# Designing a minibinder for a methionine- and arginine-rich site

This site on the PTS sugar transporter subunit IIB from Atopobiaceae mixes greasy methionine and valine side chains with positively charged arginines. A binder has to cover the nonpolar surface while accommodating the charges beside it. All structures and binding outcomes here are computed predictions, with no experiment behind them.

Target sequence: MSGADGALVRIDSRLVHGQVVAAWVRAIGARRIVVANDEAAGNPMRQRVMRMAVPQGVEVLFETVSEAADTLRALGCGPTLAVVETPADALALVEAGVRPTVVNVGNLHMAAGKRRVAPAVAVDDGDRAALRALRERGVEVVVRRTPLVPEGSLDWL

Starting 79-residue minibinder: SGFSRAANRRFVERWLREAAGAIRDRRKFRQLRRLLRAADGNLSRALVVLDYFMGEAEDPGDLAFLKRFYRAVAERHRA

The predicted pose of the binder on its target:
């Protein structure tokens, strides 16, 4: 696991939305998005709305976290963007043997019990624990909403 | 129990007529309309669609209208 063109795992509470995903797909040259989320995998309407945000020519797969781990381990071609809802789901992929080049904390919605640590990122103790666990396993963690903005601080981790 | 599929389709269409005049982002309105019609009176599916477009709204007035629409569908779904 060493190439800059390896798999990127993005954490985004909204999974696939707007121009943010298109920007990341273009930045890493991905031809495939794997949405690793158990609820989305069983929700055809949610899949349909998310497909609207996927650029033409890019394949999208909606899988459970467990299925996505199998798919991501098996990939032998081209860079892939994997998207998960939470830091815990990113950790689950890594615990299942997925070896991302980087885990990108892109968007974590504010909710009860969370504290804002960046413009698009709010976390609780569980989120921080999962992100620390990723770093302990040697995974690079970065805070970055889009490819065009500077990386955010991790002082709160 | 509650409302028939056909009654729910009419309920959503009434709100879509109001949305046609209220939503400023015309491309997003057309997408919203297409997807709510595909939901075909299934209010759980309609809520998924409305939630998505609330997250996509850039115009504050559009967001405010979508929140009202969502609340109305959610209340009806619970009835």
């Amino acid at each position: 696991m060493s190439g800059a063109d390896g798999a990127l795992v993005r954490i985004d509470s909204r999974l696939v939305h707007g121009q943010v995903v298109a920007a990341w797909v273009r930045a890493i040259g991905a031809r495939r998005i794997v949405v690793a989320n158990d609820e989305a995998a069983g929700n055809p309407m949610r899949q349909r709305v998310m497909r609207m945000a996927v650029p033409q020519g890019v394949e999208v797969l909606f899988e459970t976290v467990s299925e996505a781990a199998d798919t991501l381990r098996a990939l032998g071609c081209g860079p892939t963007l994997a998207v998960v809802e939470t830091p815990a789901d990113a950790l689950a992929l890594v615990e299942a043997g997925v070896r991302p080049t980087v885990v990108n904390v892109g968007n974590l919605h504010m909710a009860a019990g969370k504290r804002r640590v960046a413009p698009a990122v709010a976390v609780d103790d569980g989120d921080r624990a999962a992100l620390r666990a990723l770093r302990e396993r040697g995974v690079e963690v970065v805070v970055r909403r889009t490819p065009l903005v500077p990386e955010g601080s991790l002082d709160w981790l | 129990s509650g409302f028939s599929r056909a009654a729910n389709r009419r309920f959503v269409e009434r709100w879509l007529r109001e949305a046609a005049g209220a939503i400023r982002d015309r491309r997003k309105f057309r997408q919203l309309r297409r997807l709510l019609r595909a939901a075909d009176g299934n209010l759980s599916r309609a809520l998924v669609v409305l939630d998505y477009f609330m997250g996509e709204a850039e115009d504050p007035g559009d967001l405010a209208f979508l929140k009202r629409f969502y609340r109305a569908v959610a209340e009806r779904h619970r009835a």

On binder helix 2, Gln31 rests against target Met52, Leu35 against target Arg48 and Met52, and Arg34 lies near the like-charged Arg48. On binder helix 3, Arg45, Val48 and Val49 gather around target Met45, while Tyr52 and Phe53 meet target Met52. Binder Gly55 and Glu56 reach the target loop carrying Arg14, His17 and Gly18.

Every substitution is in the binder, and each trial is compared with the template, the best design so far.

## p.Leu35Tyr and p.Arg45Val

Combining p.Leu35Tyr and p.Arg45Val yields a binder predicted to grip the target less firmly than the template. Leu35 originally touches target Arg48 and Met52, and Arg45 touches target Met45. The variant cannot be placed reliably, so its contacts are unknown and neither substitution can be singled out.

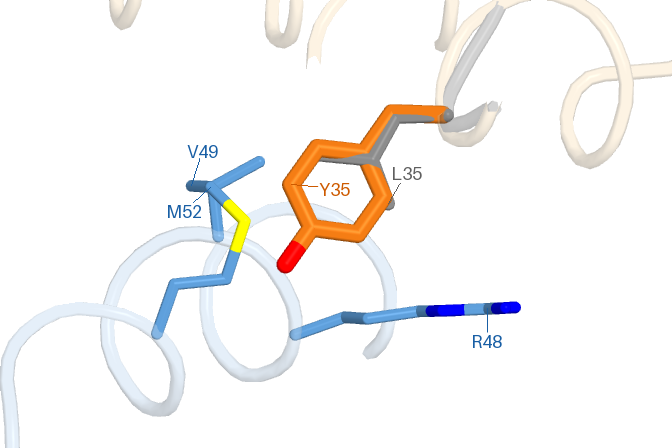
The p.Leu35Tyr substitution overlaid on the template's pose, with the old side chain gray, the new one orange, and target Arg48, Val49 and Met52 blue. These views use one predicted model apiece and draw its polar contacts as dashes; the text follows the consensus of the predictions, so the two can differ.

## p.Leu35Ala

The p.Leu35Ala variant shows reduced predicted binding. No dependable pose emerges, but alanine is probably too short to replace leucine against target Met52 and the hydrocarbon stem of Arg48.

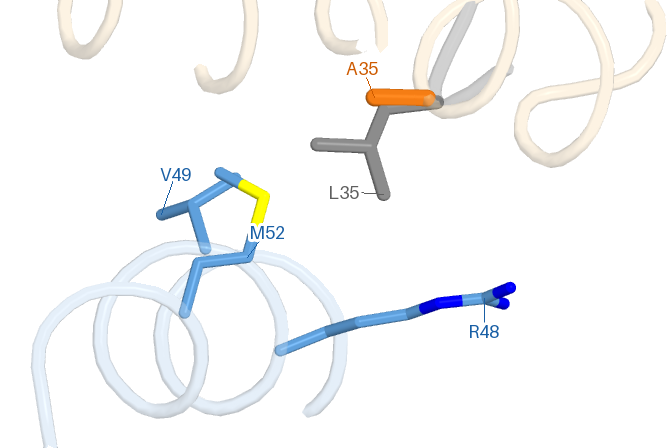
The p.Leu35Ala substitution overlaid on the template's pose, beside target Arg48, Val49 and Met52.

## p.Tyr52Ile

For modelled binding, p.Tyr52Ile is harmful. The tyrosine lies against target Val49 and Met52, whereas the variant's placement is uncertain. A compact, branched isoleucine may lack the reach and flat face of the ring.

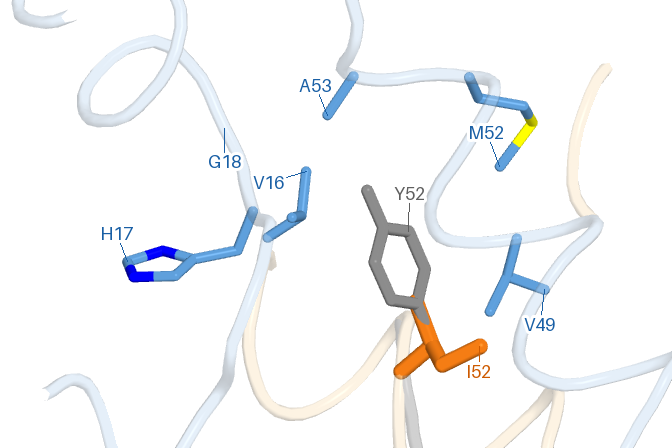
The p.Tyr52Ile substitution overlaid on the template's pose, near target His17, Val49 and Met52.

## p.Arg45Gly

Of the template and the p.Arg45Gly variant, the better predicted binder is the variant, which becomes the template. Arginine leans on target Met45, while glycine only grazes it, so packing does not explain the gain. Removing a positive charge near an arginine-rich surface might.

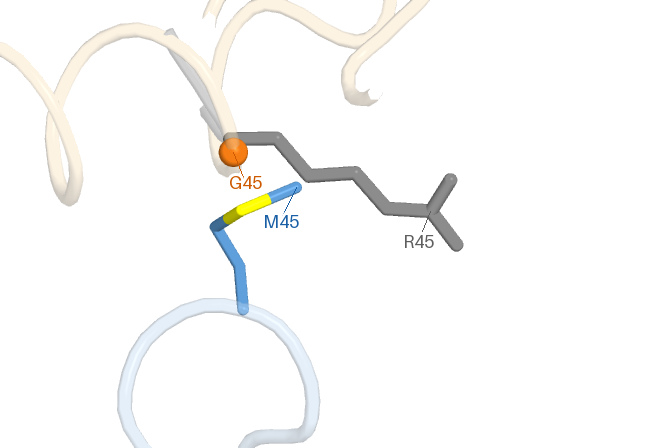
The p.Arg45Gly substitution beside target Met45.

## p.Ala38Trp and p.Ala39Phe

The variant with p.Ala38Trp and p.Ala39Phe is predicted to perform far worse than the template. Both helix 2 alanines brush target Met45, and Ala38 also skims target Arg48. With no trustworthy pose for the variant, crowding by the two rings is a likely but unconfirmed cause.

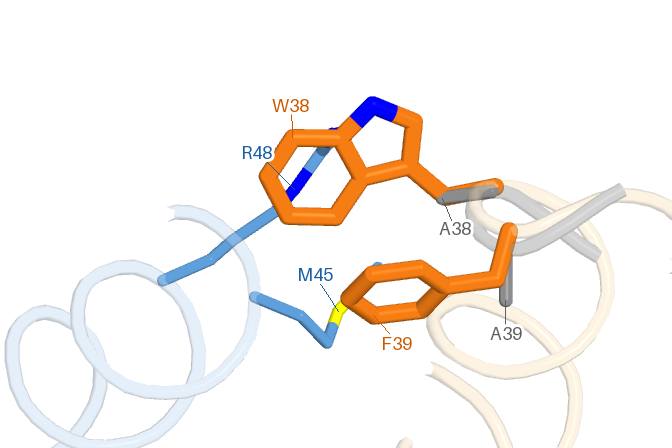
The p.Ala38Trp and p.Ala39Phe substitutions overlaid on the template's pose, beside target Met45 and Arg48.

## p.Ala39Tyr

The prediction is that p.Ala39Tyr greatly weakens binding. Alanine makes only glancing contact with target Met45, yet this one change leaves the complex without a reliable arrangement. A lightly touching residue may matter because it is small.

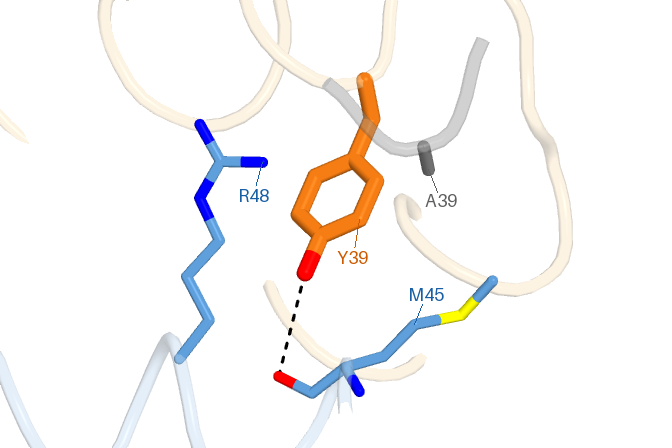
The p.Ala39Tyr substitution near target Met45 and Arg48.

## p.Ala38Glu and p.Val48Ile

Together, p.Ala38Glu and p.Val48Ile yield a binder expected to grip more firmly than the template, and both are carried forward. Glu38 forms a salt bridge with target Arg48, which alanine scarcely reaches. Ile48 keeps valine's contacts with target Met45 and Arg46 while adding a carbon. The new charge pair is a plausible cause, though the trial does not separate the two substitutions.

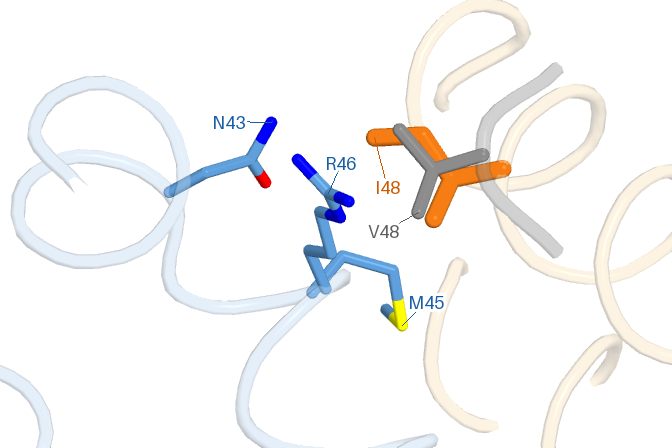
The p.Val48Ile substitution beside target Asn43, Met45 and Arg46.

## p.Glu38Lys and p.Gly55Phe

The variant carrying p.Glu38Lys and p.Gly55Phe shows sharply reduced computed binding. Lys38 lies against target Arg48, replacing the salt bridge with neighbouring positive charges. Phe55 touches target Arg14 and His17 but lacks glycine's backbone hydrogen bond to Arg14. The new packing apparently fails to repay the lost polar interactions.

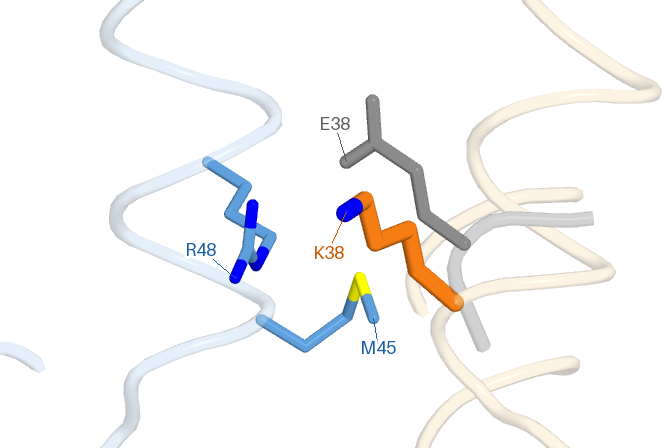
The p.Glu38Lys substitution beside target Met45 and Arg48.

## p.Arg34Lys

For predicted binding, p.Arg34Lys is essentially inconsequential, and the template keeps arginine. Arg34 hardly touches target Arg48 in this template, and lysine places its own charge near that residue. Trading one positive side chain for another probably changes little.

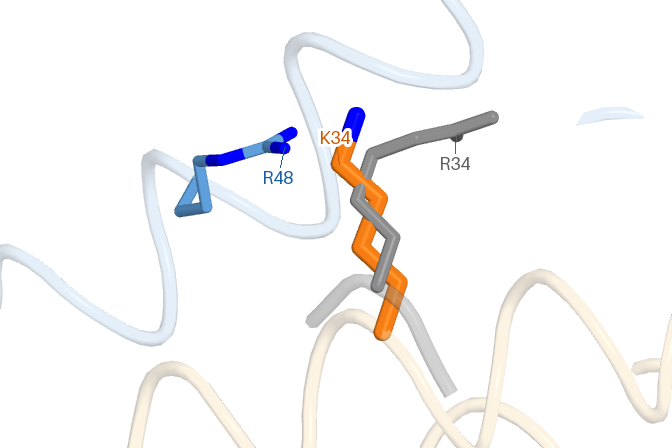
The p.Arg34Lys substitution near target Arg48.

## p.Ile48Asn and p.Tyr52Val

Between the template and the variant with p.Ile48Asn and p.Tyr52Val, the better modelled binder is the template by far. Ile48 covers target Met45 and Arg46, and Tyr52 spans target His17, Val49 and Met52. The variant finds no convincing pose, perhaps because a polar amide and a short valine strip helix 3 of much of its nonpolar face.

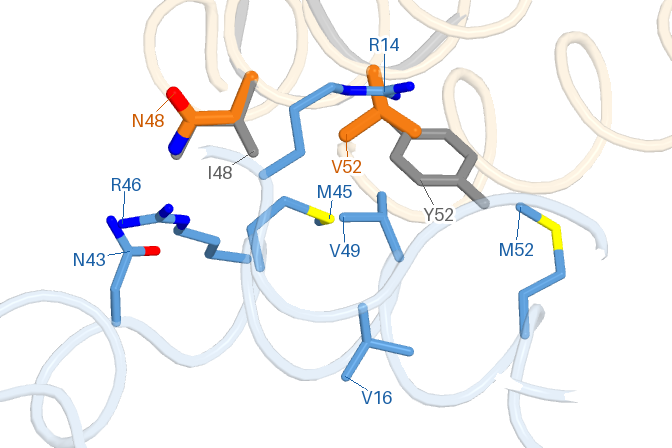
The p.Ile48Asn and p.Tyr52Val substitutions overlaid on the template's pose, near target Met45, Arg46, Val49 and Met52.

## p.Gly45Val and p.Val49Trp

With p.Gly45Val and p.Val49Trp, the binder is computed to perform far worse than the template. Target Met45 originally sits against binder Val49 and just touches Gly45. Enlarging both may leave the methionine too little room, although the variant's pose is too uncertain to show this.

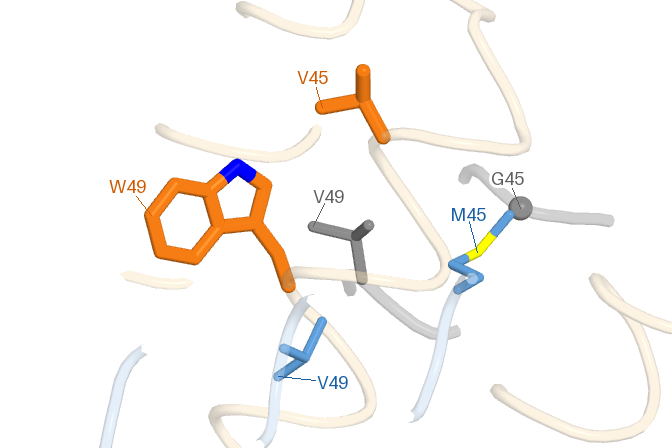
The p.Gly45Val and p.Val49Trp substitutions near the target's Met45 and Val49.

## p.Leu35Ile and p.Ala39Ile

The expectation is that p.Leu35Ile with p.Ala39Ile weakens binding severely. Ile35 retains leucine's contact with target Arg48 but loses Met52, while Ile39 presses on target Met45 where alanine only brushes it. Isoleucine branches close to the backbone, which could cost reach at one position and cause crowding at the other.

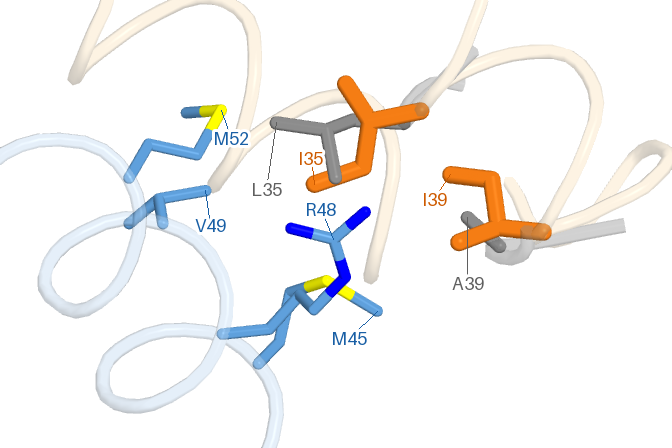
The p.Leu35Ile and p.Ala39Ile substitutions beside target Met45, Arg48 and Met52.

## p.Ala39Leu and p.Ile48Val

Pairing p.Ala39Leu with p.Ile48Val yields a binder predicted to hold the target less firmly than the template. Leu39 makes fuller contact with target Met45, and Val48 still meets target Met45 and Arg46, but binder Tyr52 loses target His17. Either substitution might shift how the binder sits.

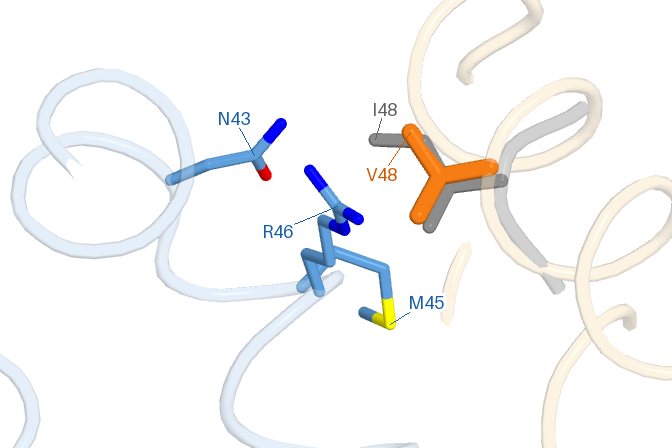
The p.Ile48Val substitution beside target Asn43, Met45 and Arg46.

## p.Gln31Met and p.Leu35Tyr

The variant with p.Gln31Met and p.Leu35Tyr shows greatly reduced modelled binding. Met31 touches target Met52 as glutamine does, and Tyr35 adds target Val49 to leucine's partners, Arg48 and Met52. These contacts do not explain the drop, but they show that touching more residues need not help.

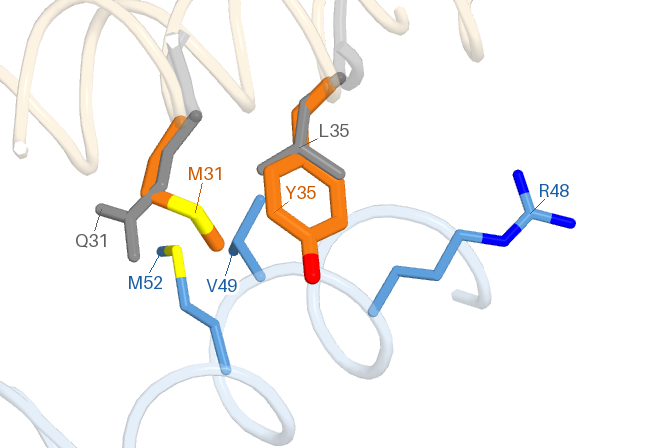
The p.Gln31Met and p.Leu35Tyr substitutions beside target Arg48, Val49 and Met52.

## p.Gly45Asp and p.Gly61Asp

For predicted binding, p.Gly45Asp with p.Gly61Asp is highly beneficial, and both enter the template. Asp45 settles against target Met45, which glycine hardly reaches. Position 61, on helix 4, has no persistent target contact before or after. Neither aspartate forms a salt bridge with the target, so the gain may reflect longer-range attraction to its arginines, or steadier helices once the flexible glycines are gone. The share due to each is unknown.

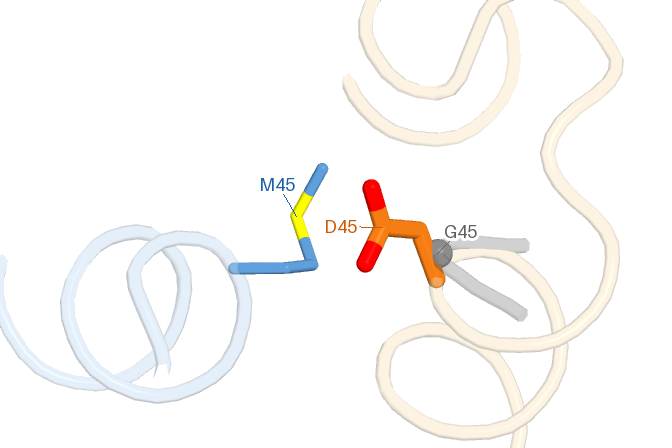
The p.Gly45Asp substitution beside target Met45.

## p.Val12Ile and p.Tyr52Trp

Of the template and the variant with p.Val12Ile and p.Tyr52Trp, neither is clearly the better predicted binder, so the template stays. Position 12, on helix 1, makes no lasting target contact in either form. Trp52 keeps target Val49 and Met52 and gains Ala53, but gives up tyrosine's contact with His17 and backbone hydrogen bond to Arg14. Gains and losses may roughly cancel.

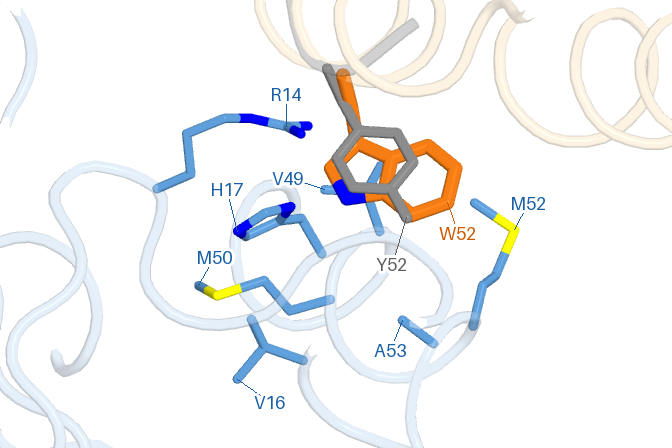
The p.Tyr52Trp substitution among target Arg14, His17, Val49, Met52 and Ala53.

## p.Gly55Tyr and p.Glu56Thr

The variant with p.Gly55Tyr and p.Glu56Thr is modelled as performing far worse than the template. Tyr55 lies against target Arg14 and His17 and hydrogen-bonds to the latter, but glycine's backbone bond to Arg14 disappears. Thr56 loses glutamate's salt bridge to target Arg14 and hydrogen bond to the Gly18 backbone. Binder Tyr52 also releases Arg14 and His17. A new salt bridge from binder Asp51 to Arg14 seems unable to replace this network.

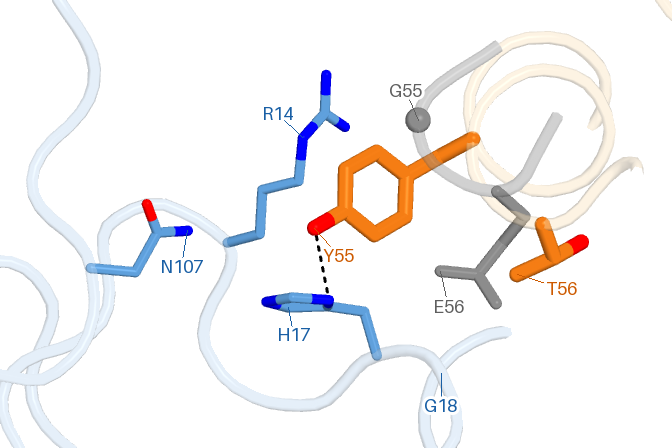
The p.Gly55Tyr and p.Glu56Thr substitutions near target Arg14, His17 and Gly18.

## p.Leu35Gln and p.Glu38Met

The prediction is that p.Leu35Gln with p.Glu38Met weakens binding. Gln35 keeps leucine's contacts with target Arg48 and Met52, but brings a polar amide to them. Met38 touches target Arg48 without the salt bridge, and binder Tyr52 loses its backbone hydrogen bond to target Arg14. The side chains appear to fit in size while matching less well in chemistry.

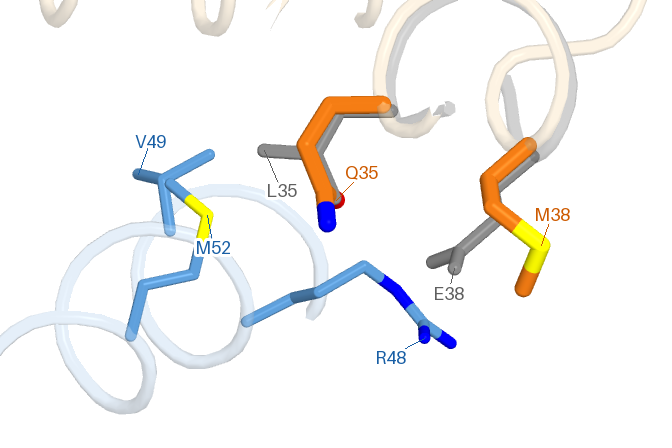
The p.Leu35Gln and p.Glu38Met substitutions beside target Arg48, Val49 and Met52.

## The final design

The best design carries p.Ala38Glu, p.Arg45Asp (by way of glycine), p.Val48Ile and p.Gly61Asp. It is predicted to bind far better than the start, with a confidently modelled interface.

Final sequence: SGFSRAANRRFVERWLREAAGAIRDRRKFRQLRRLLREADGNLSDALIVLDYFMGEAEDPDDLAFLKRFYRAVAERHRA

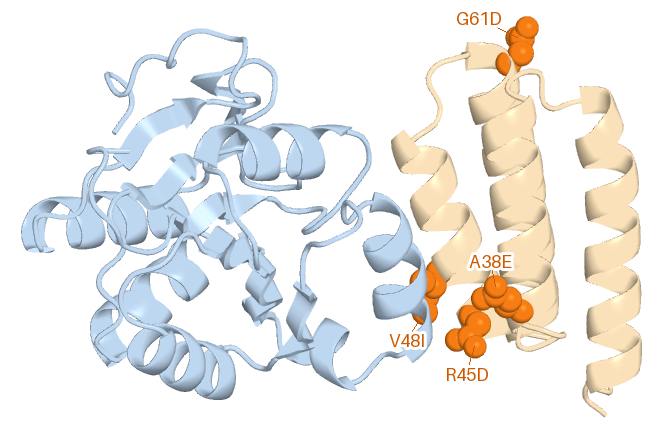
The final complex, with the target pale blue, the binder pale orange and side chains that differ from the start as orange spheres.

## What this target wants from a binder

The predictions favor a closely fitted nonpolar centre. Binder Leu35 and a large aromatic at position 52, tyrosine or tryptophan, cover target Met52 alongside Gln31 and Phe53. Medium aliphatic side chains, binder Ile48 and Val49, cover target Met45.

Around that centre they favor acidic residues: binder Glu38 for target Arg48, and Glu56 for target Arg14 and the Gly18 backbone, with Gly55 adding a backbone hydrogen bond to Arg14. Binder Asp45 and Asp61 are supported as a pair, as are Glu38 and Ile48.

The clearest things to avoid in the binder, each tested alone, are alanine at 35, tyrosine at 39, arginine at 45 and isoleucine at 52. Paired trials also argue, less directly, against other bulky residues at 39, rings at 35, 49 or 55, a polar residue at 48, and the loss of either interface glutamate.